Designing a nanobody against a MIP18 family-like domain-containing protein

The target is a MIP18 family-like domain-containing protein: MAGTPEQPAVTTEVAPDATVKPEDVIEVLRQCFDPEIPVNIIDLGLVYDIAIKPARVDVKMTLTALGCPMAADVMADVRDHLLTLPGIADAGVDIVYEPVWTPERMSEEARWELGMV

The starting nanobody, numbered sequentially along its chain, is: EVQLQASGGGLVQAGGSLRLSCAASGSTPRIYAMAWYRQSPGKERELVAKSLPFGDLYADSVKGRFTISNDAAKNTVDLQMNSLKPEDTAVYYCNAQLFRIVSNKVDESEVWGQGTQVTVSS

Predicted starting complex, target first:
């Protein structure tokens, strides 16, 4: 209606034996920030997929610009945060560029914080 | 510290044009947005235009008439104002928004330039 489009959902896949819940992973990822925009990667809509296994979490995400020189730093930060989850021994972060990120993927809260609405 | 120097204001006839310029000087922290605001007597300061890494924003009242342009190499943001109206009369302020991440929190600050008067006569 008059509001902004709803933020696309993060696709989650959870193994039968996993003890970590998608909500817990998402909350940890909210503590990770984009190097150029003061918004966490969940509210920016940078996270596309989360795969949860009994002792491992894999995240597929993008960045707002192709060829970002900070990509490795972002990946390391995300991995470090994922490793704080109870029972997780390993984590993987895959940076992808398809689908192409657009500002429409941001949450309404992020849009307000940046002065877009 | 970042300092902002604004210029380009003045008196102009309705239908005329002006170009405001704002230069940022000093050492970073990182500037992620630069913007122009304006304030008319008796009114609250309002956003006119904002330059963001992924695009520009405009107040509805100025769309199609004003253009913001950002030159990251010179750390300047200009506001080209065309088809000026008496209601555009205001003090215009340049703004820069800065940030850094400290202990999983965003530490934001902003810097304001001195106002520059724009007066549009009928």
């Amino acid at each position: 209606m008059a509001g902004t489009p709803e933020q696309p959902a993060v696709t989650t896949e959870v193994a039968p034996d996993a003890t970590v819940k998608p909500e817990d992973v998402i909350e940890v990822l909210r503590q990770c920030f984009d190097p150029e925009i003061p918004v966490n990667i969940i509210d920016l809509g940078l996270v596309y997929d989360i795969a949860i296994k009994p002792a491992r979490v894999d995240v597929k995400m993008t960045l707002t610009a192709l060829g970002c020189p900070m990509a490795a730093d972002v990946m390391a930060d995300v991995r470090d945060h994922l490793l704080t989850l109870p029972g997780i021994a390993d984590a993987g972060v895959d940076i992808v560029y398809e689908p192409v990120w657009t500002p429409e993927r941001m949450s309404e809260e992020a849009r307000w914080e940046l002065g877009m609405v | 510290e970042v300092q902002l120097q604004a210029s380009g204001g003045g008196l102009v006839q309705a239908g005329g044009s002006l170009r405001l310029s704002c230069a940022a000087s000093g050492s970073t922290p990182r500037i992620y947005a630069m913007a122009w605001y304006r304030q008319s007597p008796g009114k609250e300061r309002e956003l006119v235009a904002k330059s963001l890494p992924f695009g520009d924003l405009y107040a509805d009242s100025v769309k199609g008439r004003f253009t913001i342009s950002n030159d990251a190499a010179k750390n300047t943001v200009d506001l080209q104002m065309n088809s000026l109206k008496p209601e555009d009369t205001a003090v215009y302020y340049c703004n820069a928004q800065l940030f850094r991440i400290v202990s999983n929190k965003v530490d934001e600050s902003e810097v304001w330039g001195q106002g520059t008067q724009v007066t549009v006569s009928s």

All structures and binding outcomes here are computed predictions, not measurements.

The first candidate carries L57I in the binder's CDR2 loop and N104V in CDR3. The starting nanobody has no reliable position on the target, so the original residues' contacts are unknown. Can this candidate out-bind it? No, it is predicted to fall short. Its placement is also uncertain, and the start remains the parent sequence, the best design so far.

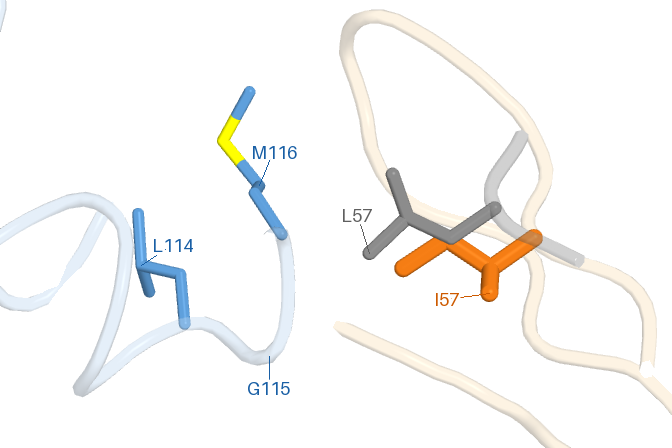
L57I near target L114, G115 and M116, with the old side chain gray, the new one orange and target residues blue. Only one of the repeated predictions is pictured each time, with dashes for its possible hydrogen bonds; only those that persist from model to model count as bonds in the text.

What do R30Q in CDR1, F54Y in CDR2 and F99W in CDR3 together do to affinity? They lower it, in the prediction. No dependable binding arrangement emerges, so contacts cannot explain the loss.

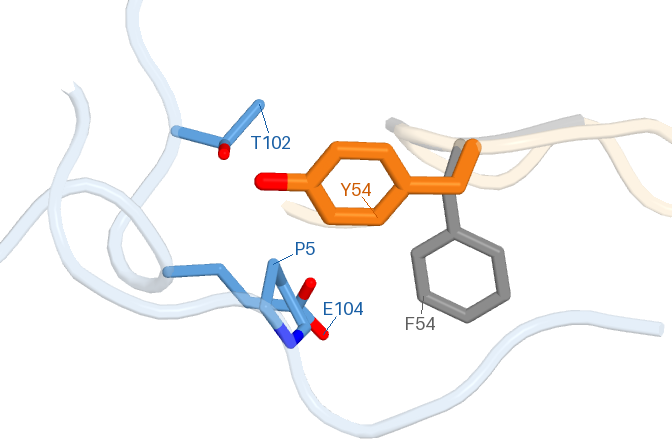
F54Y near target P5, T102 and E104, with the parent overlaid on the candidate's pose.

If a candidate with K50D in CDR2 and F99T and I101P in CDR3 were built, would it beat the parent sequence? Probably not; it is expected to bind more weakly. Again, the complex is too uncertain to show why.

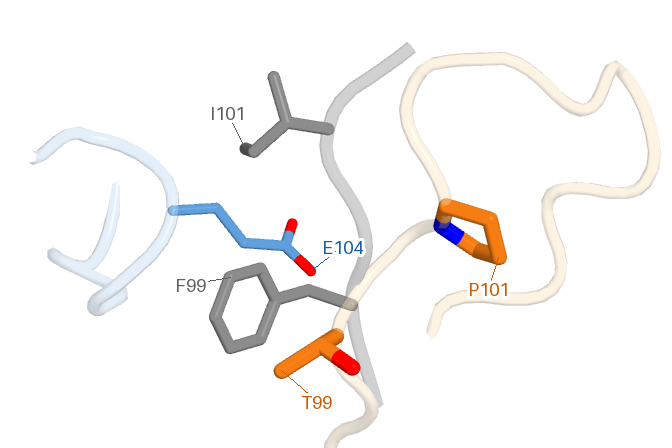
F99T and I101P near target E104, with the parent overlaid on the candidate's pose.

E108K reverses a charge in CDR3. Would you call the result a stronger or weaker binder? Stronger, by prediction, and it becomes the parent sequence. The nanobody now takes a defined position, with its K108 resting against target P38, forming a salt bridge with target E113 and hydrogen bonding to that residue's backbone. The old glutamate may have repelled E113, whereas lysine complements it.

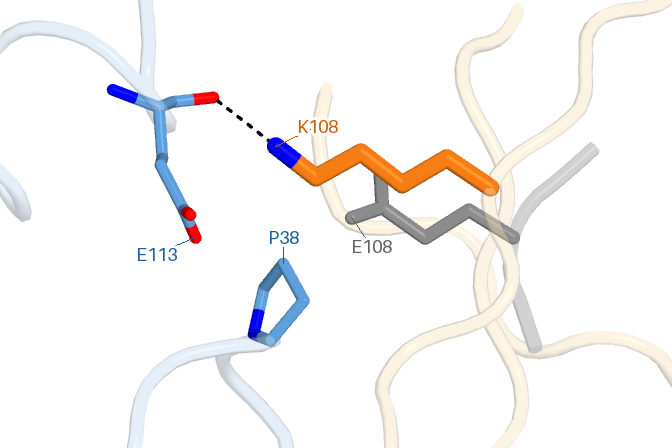
E108K with target P38 and E113.

Next come R30K, L52Y and V106Y. Binder R30 hydrogen bonds to the backbone of target P35, L52 in CDR2 touches target M116, and V106 in CDR3 lies against target F33 and P38. Does this candidate lose or gain affinity? It gains a great deal of predicted affinity, and all three substitutions carry forward.

Binder Y106 keeps valine's contacts, adds target V39, and hydrogen bonds to the target backbone at D34, I37 and V39. Binder Y52 lies against target L114 and M116 and bonds to the L114 backbone. Binder K30 meets target E36, while P53 loses contact with target I37. Tyrosine plausibly suits both sites because its ring covers nonpolar surface while its hydroxyl can reach exposed backbone, though no single substitution can take the credit here.

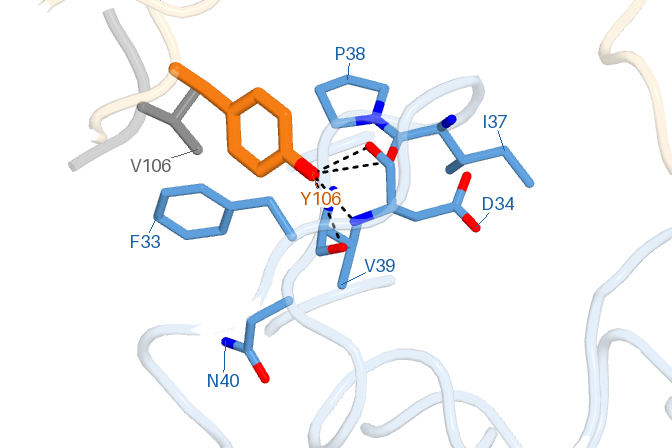
V106Y with target F33, D34, I37, P38 and V39.

F99L and Y106M replace CDR3 rings: F99 sits against target E36 and P38, and Y106 engages the target loop from F33 to V39. Can this candidate out-bind the parent sequence? No, its predicted binding falls far short, and its position becomes uncertain. Losing aromatic surface and tyrosine's hydroxyl is a likely cause, but the two effects cannot be separated.

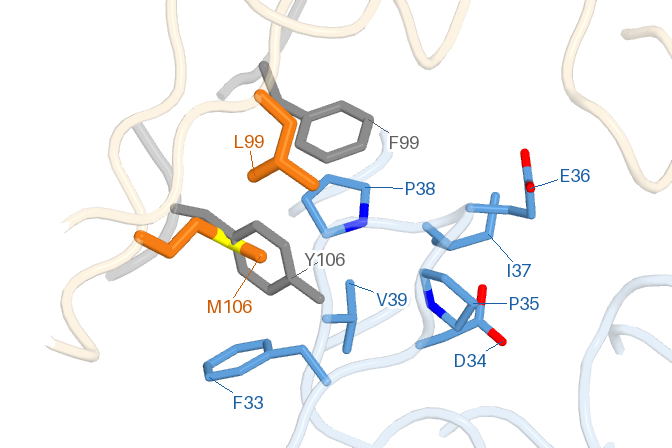
Y106M and F99L with the target loop from F33 to V39.

Y52A removes the binder ring that touches target L114 and M116, along with its hydroxyl. What does that do to affinity? It lowers the predicted affinity. Alanine retains only the L114 contact, while binder K30 and L57 lose target E36 and M116, respectively. Binder P53 now touches L114 and F54 forms a backbone-to-backbone hydrogen bond with it, suggesting that the loop shifts and partly compensates.

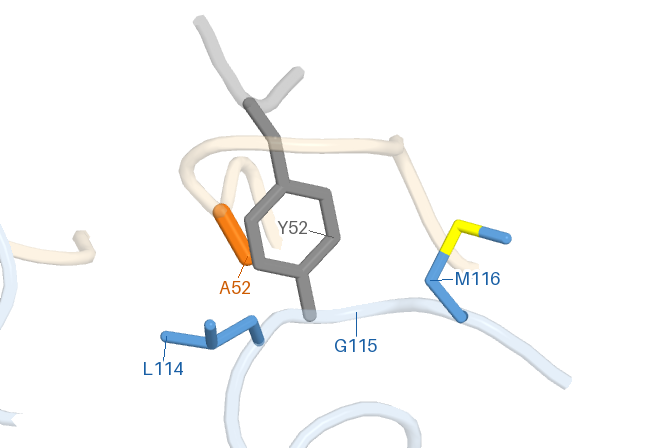
Y52A with target L114, G115 and M116.

Binder F54 nestles among target I37, W101, P103, M106, L114 and M116. If F54L were built, would it beat the parent sequence? Probably not; it is expected to fall far short, with no reliable placement. Leucine is also hydrophobic, so this pocket seems to need the size or flat shape of phenylalanine.

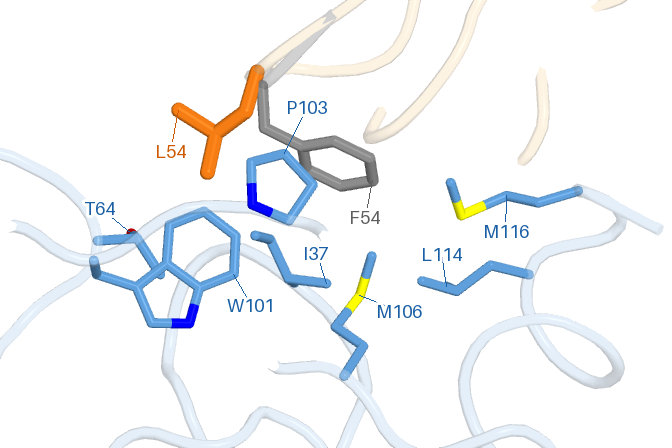
F54L overlaid on the parent's pose, with target I37, W101, P103, M106, L114 and M116.

Y52Q puts a flexible amide where the binder's tyrosine meets target L114 and M116. Would you expect a stronger or weaker binder? Much weaker, according to the prediction. Glutamine only grazes those residues, and binder K30 and L57 again lose their contacts, although K108 gains a hydrogen bond to the backbone of target P38. Glutamine may be too polar to replace the ring, yet too large to permit the adjustment seen with alanine.

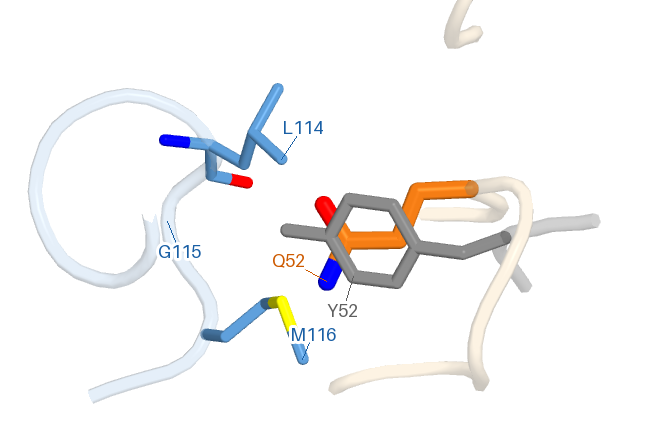
Y52Q with target L114, G115 and M116.

Consider F54Y, K105F and Y106V together. Binder F54 occupies the hydrophobic pocket, K105 in CDR3 brushes target F33, and Y106 bonds to the target loop's backbone. Is affinity lost or gained? Predicted affinity drops sharply, and no clear arrangement remains. Valine cannot supply tyrosine's side-chain hydrogen bonds, and a hydroxyl may fit the pocket poorly, but neither effect is isolated.

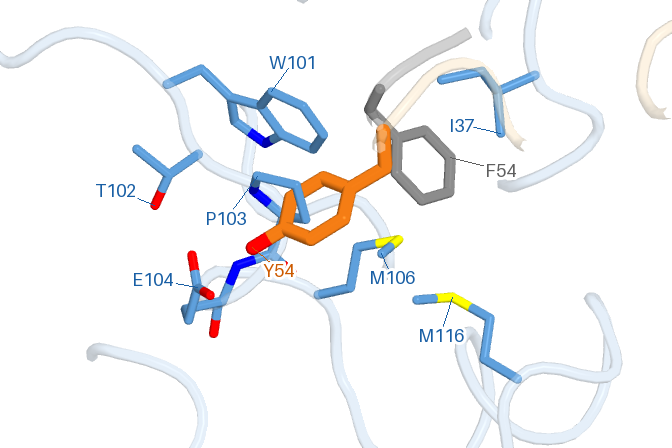
F54Y overlaid on the parent's pose, with target I37, W101, P103, M106 and M116.

K50F and Y52E both alter CDR2, where K50 lightly touches target L114 and G115, and Y52 covers target L114 and M116. Can this pair out-bind the parent sequence? No, modelled binding is far weaker, and the nanobody cannot be placed with confidence. Glutamate probably suits this nonpolar patch badly, though K50F may contribute.

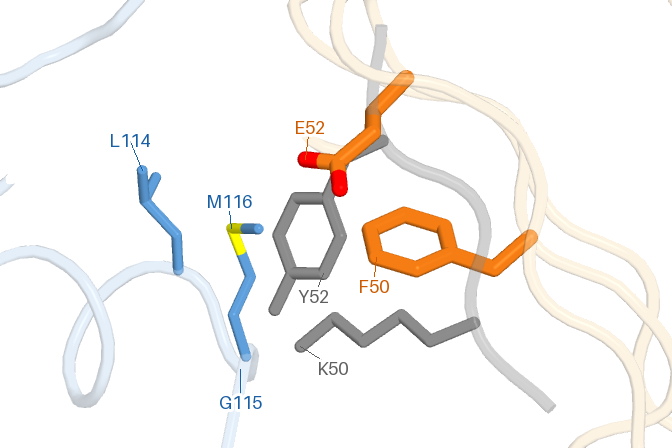
Y52E and K50F with target L114, G115 and M116.

Y52L restores the binder's original leucine beside target L114 and M116, while K108I replaces the lysine that touches target P38 and pairs with E113. What happens to affinity? It falls steeply in the prediction. Leucine keeps M116 and isoleucine keeps P38, and binder P53 regains target I37, but the L114 hydrogen bond and E113 salt bridge disappear. Nonpolar contact alone appears insufficient to replace them.

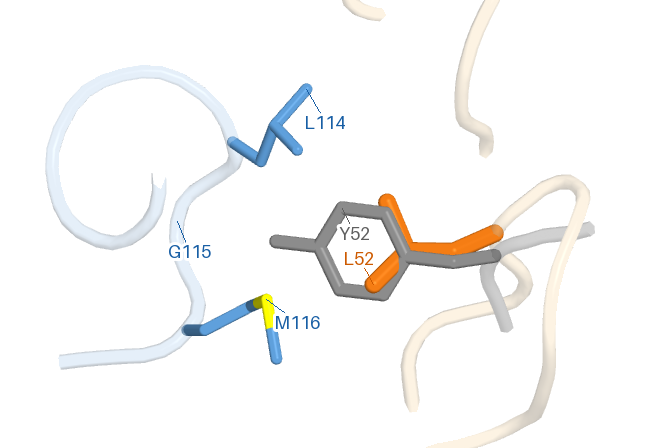
Y52L with target L114, G115 and M116.

F54V puts a small, branched side chain where the binder's ring meets target W101, P103 and their pocket neighbours. If built, would it beat the parent sequence? Probably not; predicted binding is far weaker, with no settled position. Like leucine, valine probably leaves the pocket poorly filled.

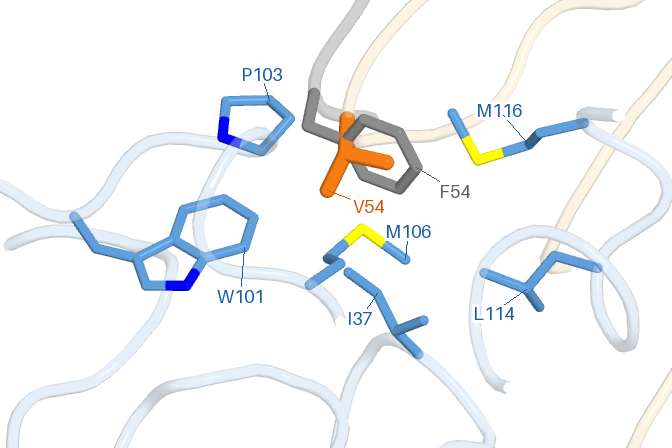
F54V with target I37, W101, P103, M106, L114 and M116.

P53H changes a CDR2 residue with no consistent target contact, and K105R changes one that skims target F33. Would you call this candidate stronger or weaker? Stronger, as modelled, and both substitutions enter the parent sequence. Binder H53 rests against target I37, R105 still only skims F33, and K30 no longer packs against target E36. The added contact or the removal of proline's backbone constraint may help, although an effect of arginine cannot be excluded.

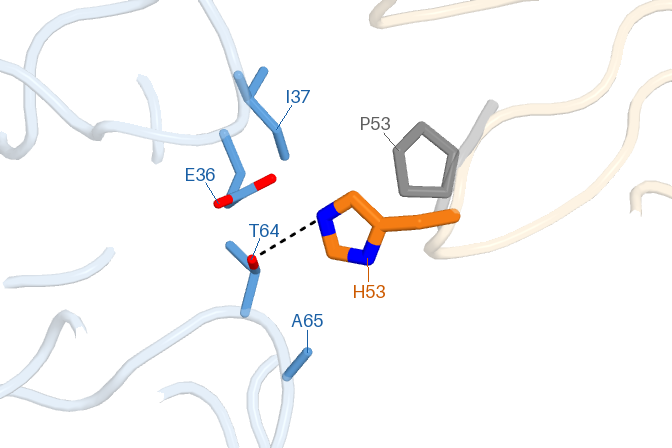
P53H with target E36, I37, T64 and A65.

Now take F54M with N104F. In this parent sequence, F54 contacts target I37, W101, P103, M106 and M116, while N104 grazes target F33. Does the candidate lose or gain affinity? It loses much of its predicted affinity, along with a reliable placement. Flexible methionine may be another poor stand-in for the ring, though N104F could share responsibility.

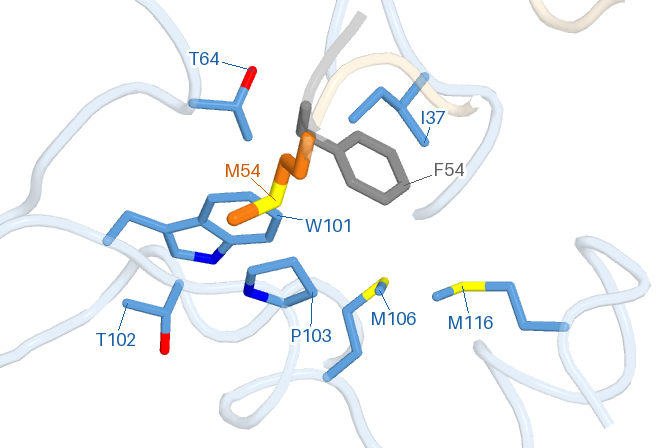
F54M overlaid on the parent's pose, with target I37, W101, P103, M106 and M116.

Y32F, N104H and R105F come together. Binder Y32 in CDR1 lies against target P38 and L114, while N104 and R105 scarcely reach target F33. Can this candidate out-bind the parent sequence? No, it is predicted to roughly tie, so the parent stays. Binder F32 keeps the same contacts, and H104 and F105 remain peripheral. This suggests that the hydroxyl at position 32 contributes little.

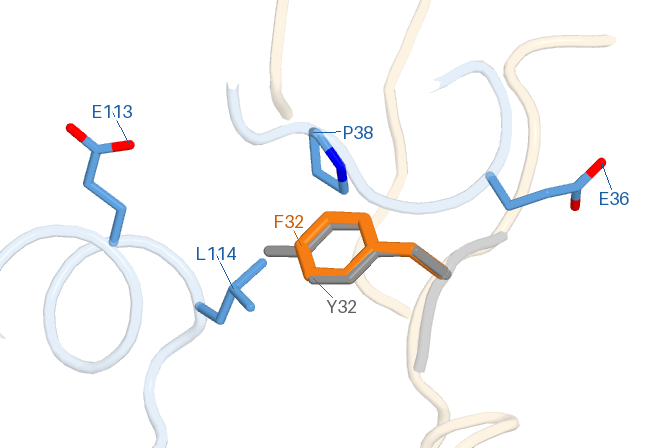
Y32F with target E36, P38, E113 and L114.

The best design overall carries R30K, L52Y, P53H, K105R, V106Y and E108K. It is predicted to bind far better than the start, with moderate confidence in the modelled interface. Its sequence is: EVQLQASGGGLVQAGGSLRLSCAASGSTPKIYAMAWYRQSPGKERELVAKSYHFGDLYADSVKGRFTISNDAAKNTVDLQMNSLKPEDTAVYYCNAQLFRIVSNRYDKSEVWGQGTQVTVSS

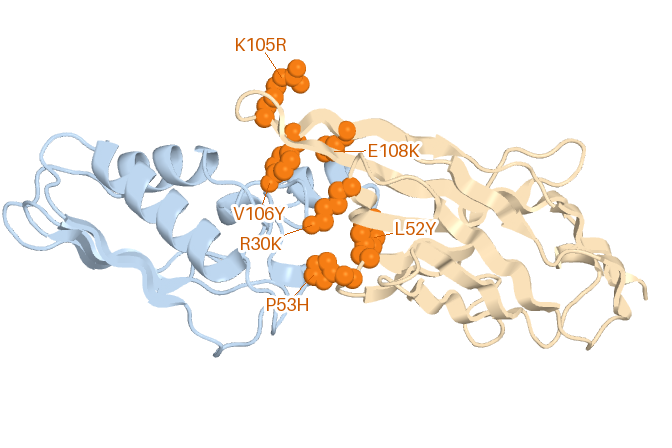
The final complex, with the target pale blue, the binder pale orange and side chains that differ from the start as orange spheres.

For this target, the predictions favor aromatic side chains on neighbouring nonpolar patches, supported by hydrogen bonds to exposed backbone. In the binder's CDR2, that means phenylalanine at 54 in the pocket around target W101, and tyrosine at 52 against target L114 and M116. Binder H53 and L57 add contacts with target I37 and M116, respectively.

In CDR3, they favor tyrosine at 106 along the target loop from F33 to V39, and lysine at 108 near target P38 and the acidic E113. Binder Y32, F99 and I101 add nonpolar contact along that loop, while K30, in the final model, bonds to the backbone of target P35 and forms a salt bridge with target E36.

The predictions argue against nonaromatic replacements at binder position 54, giving up tyrosine at 52 or 106, and a negative charge at 108. Binder positions 104 and 105 appear to allow some variation, as does the choice between tyrosine and phenylalanine at 32.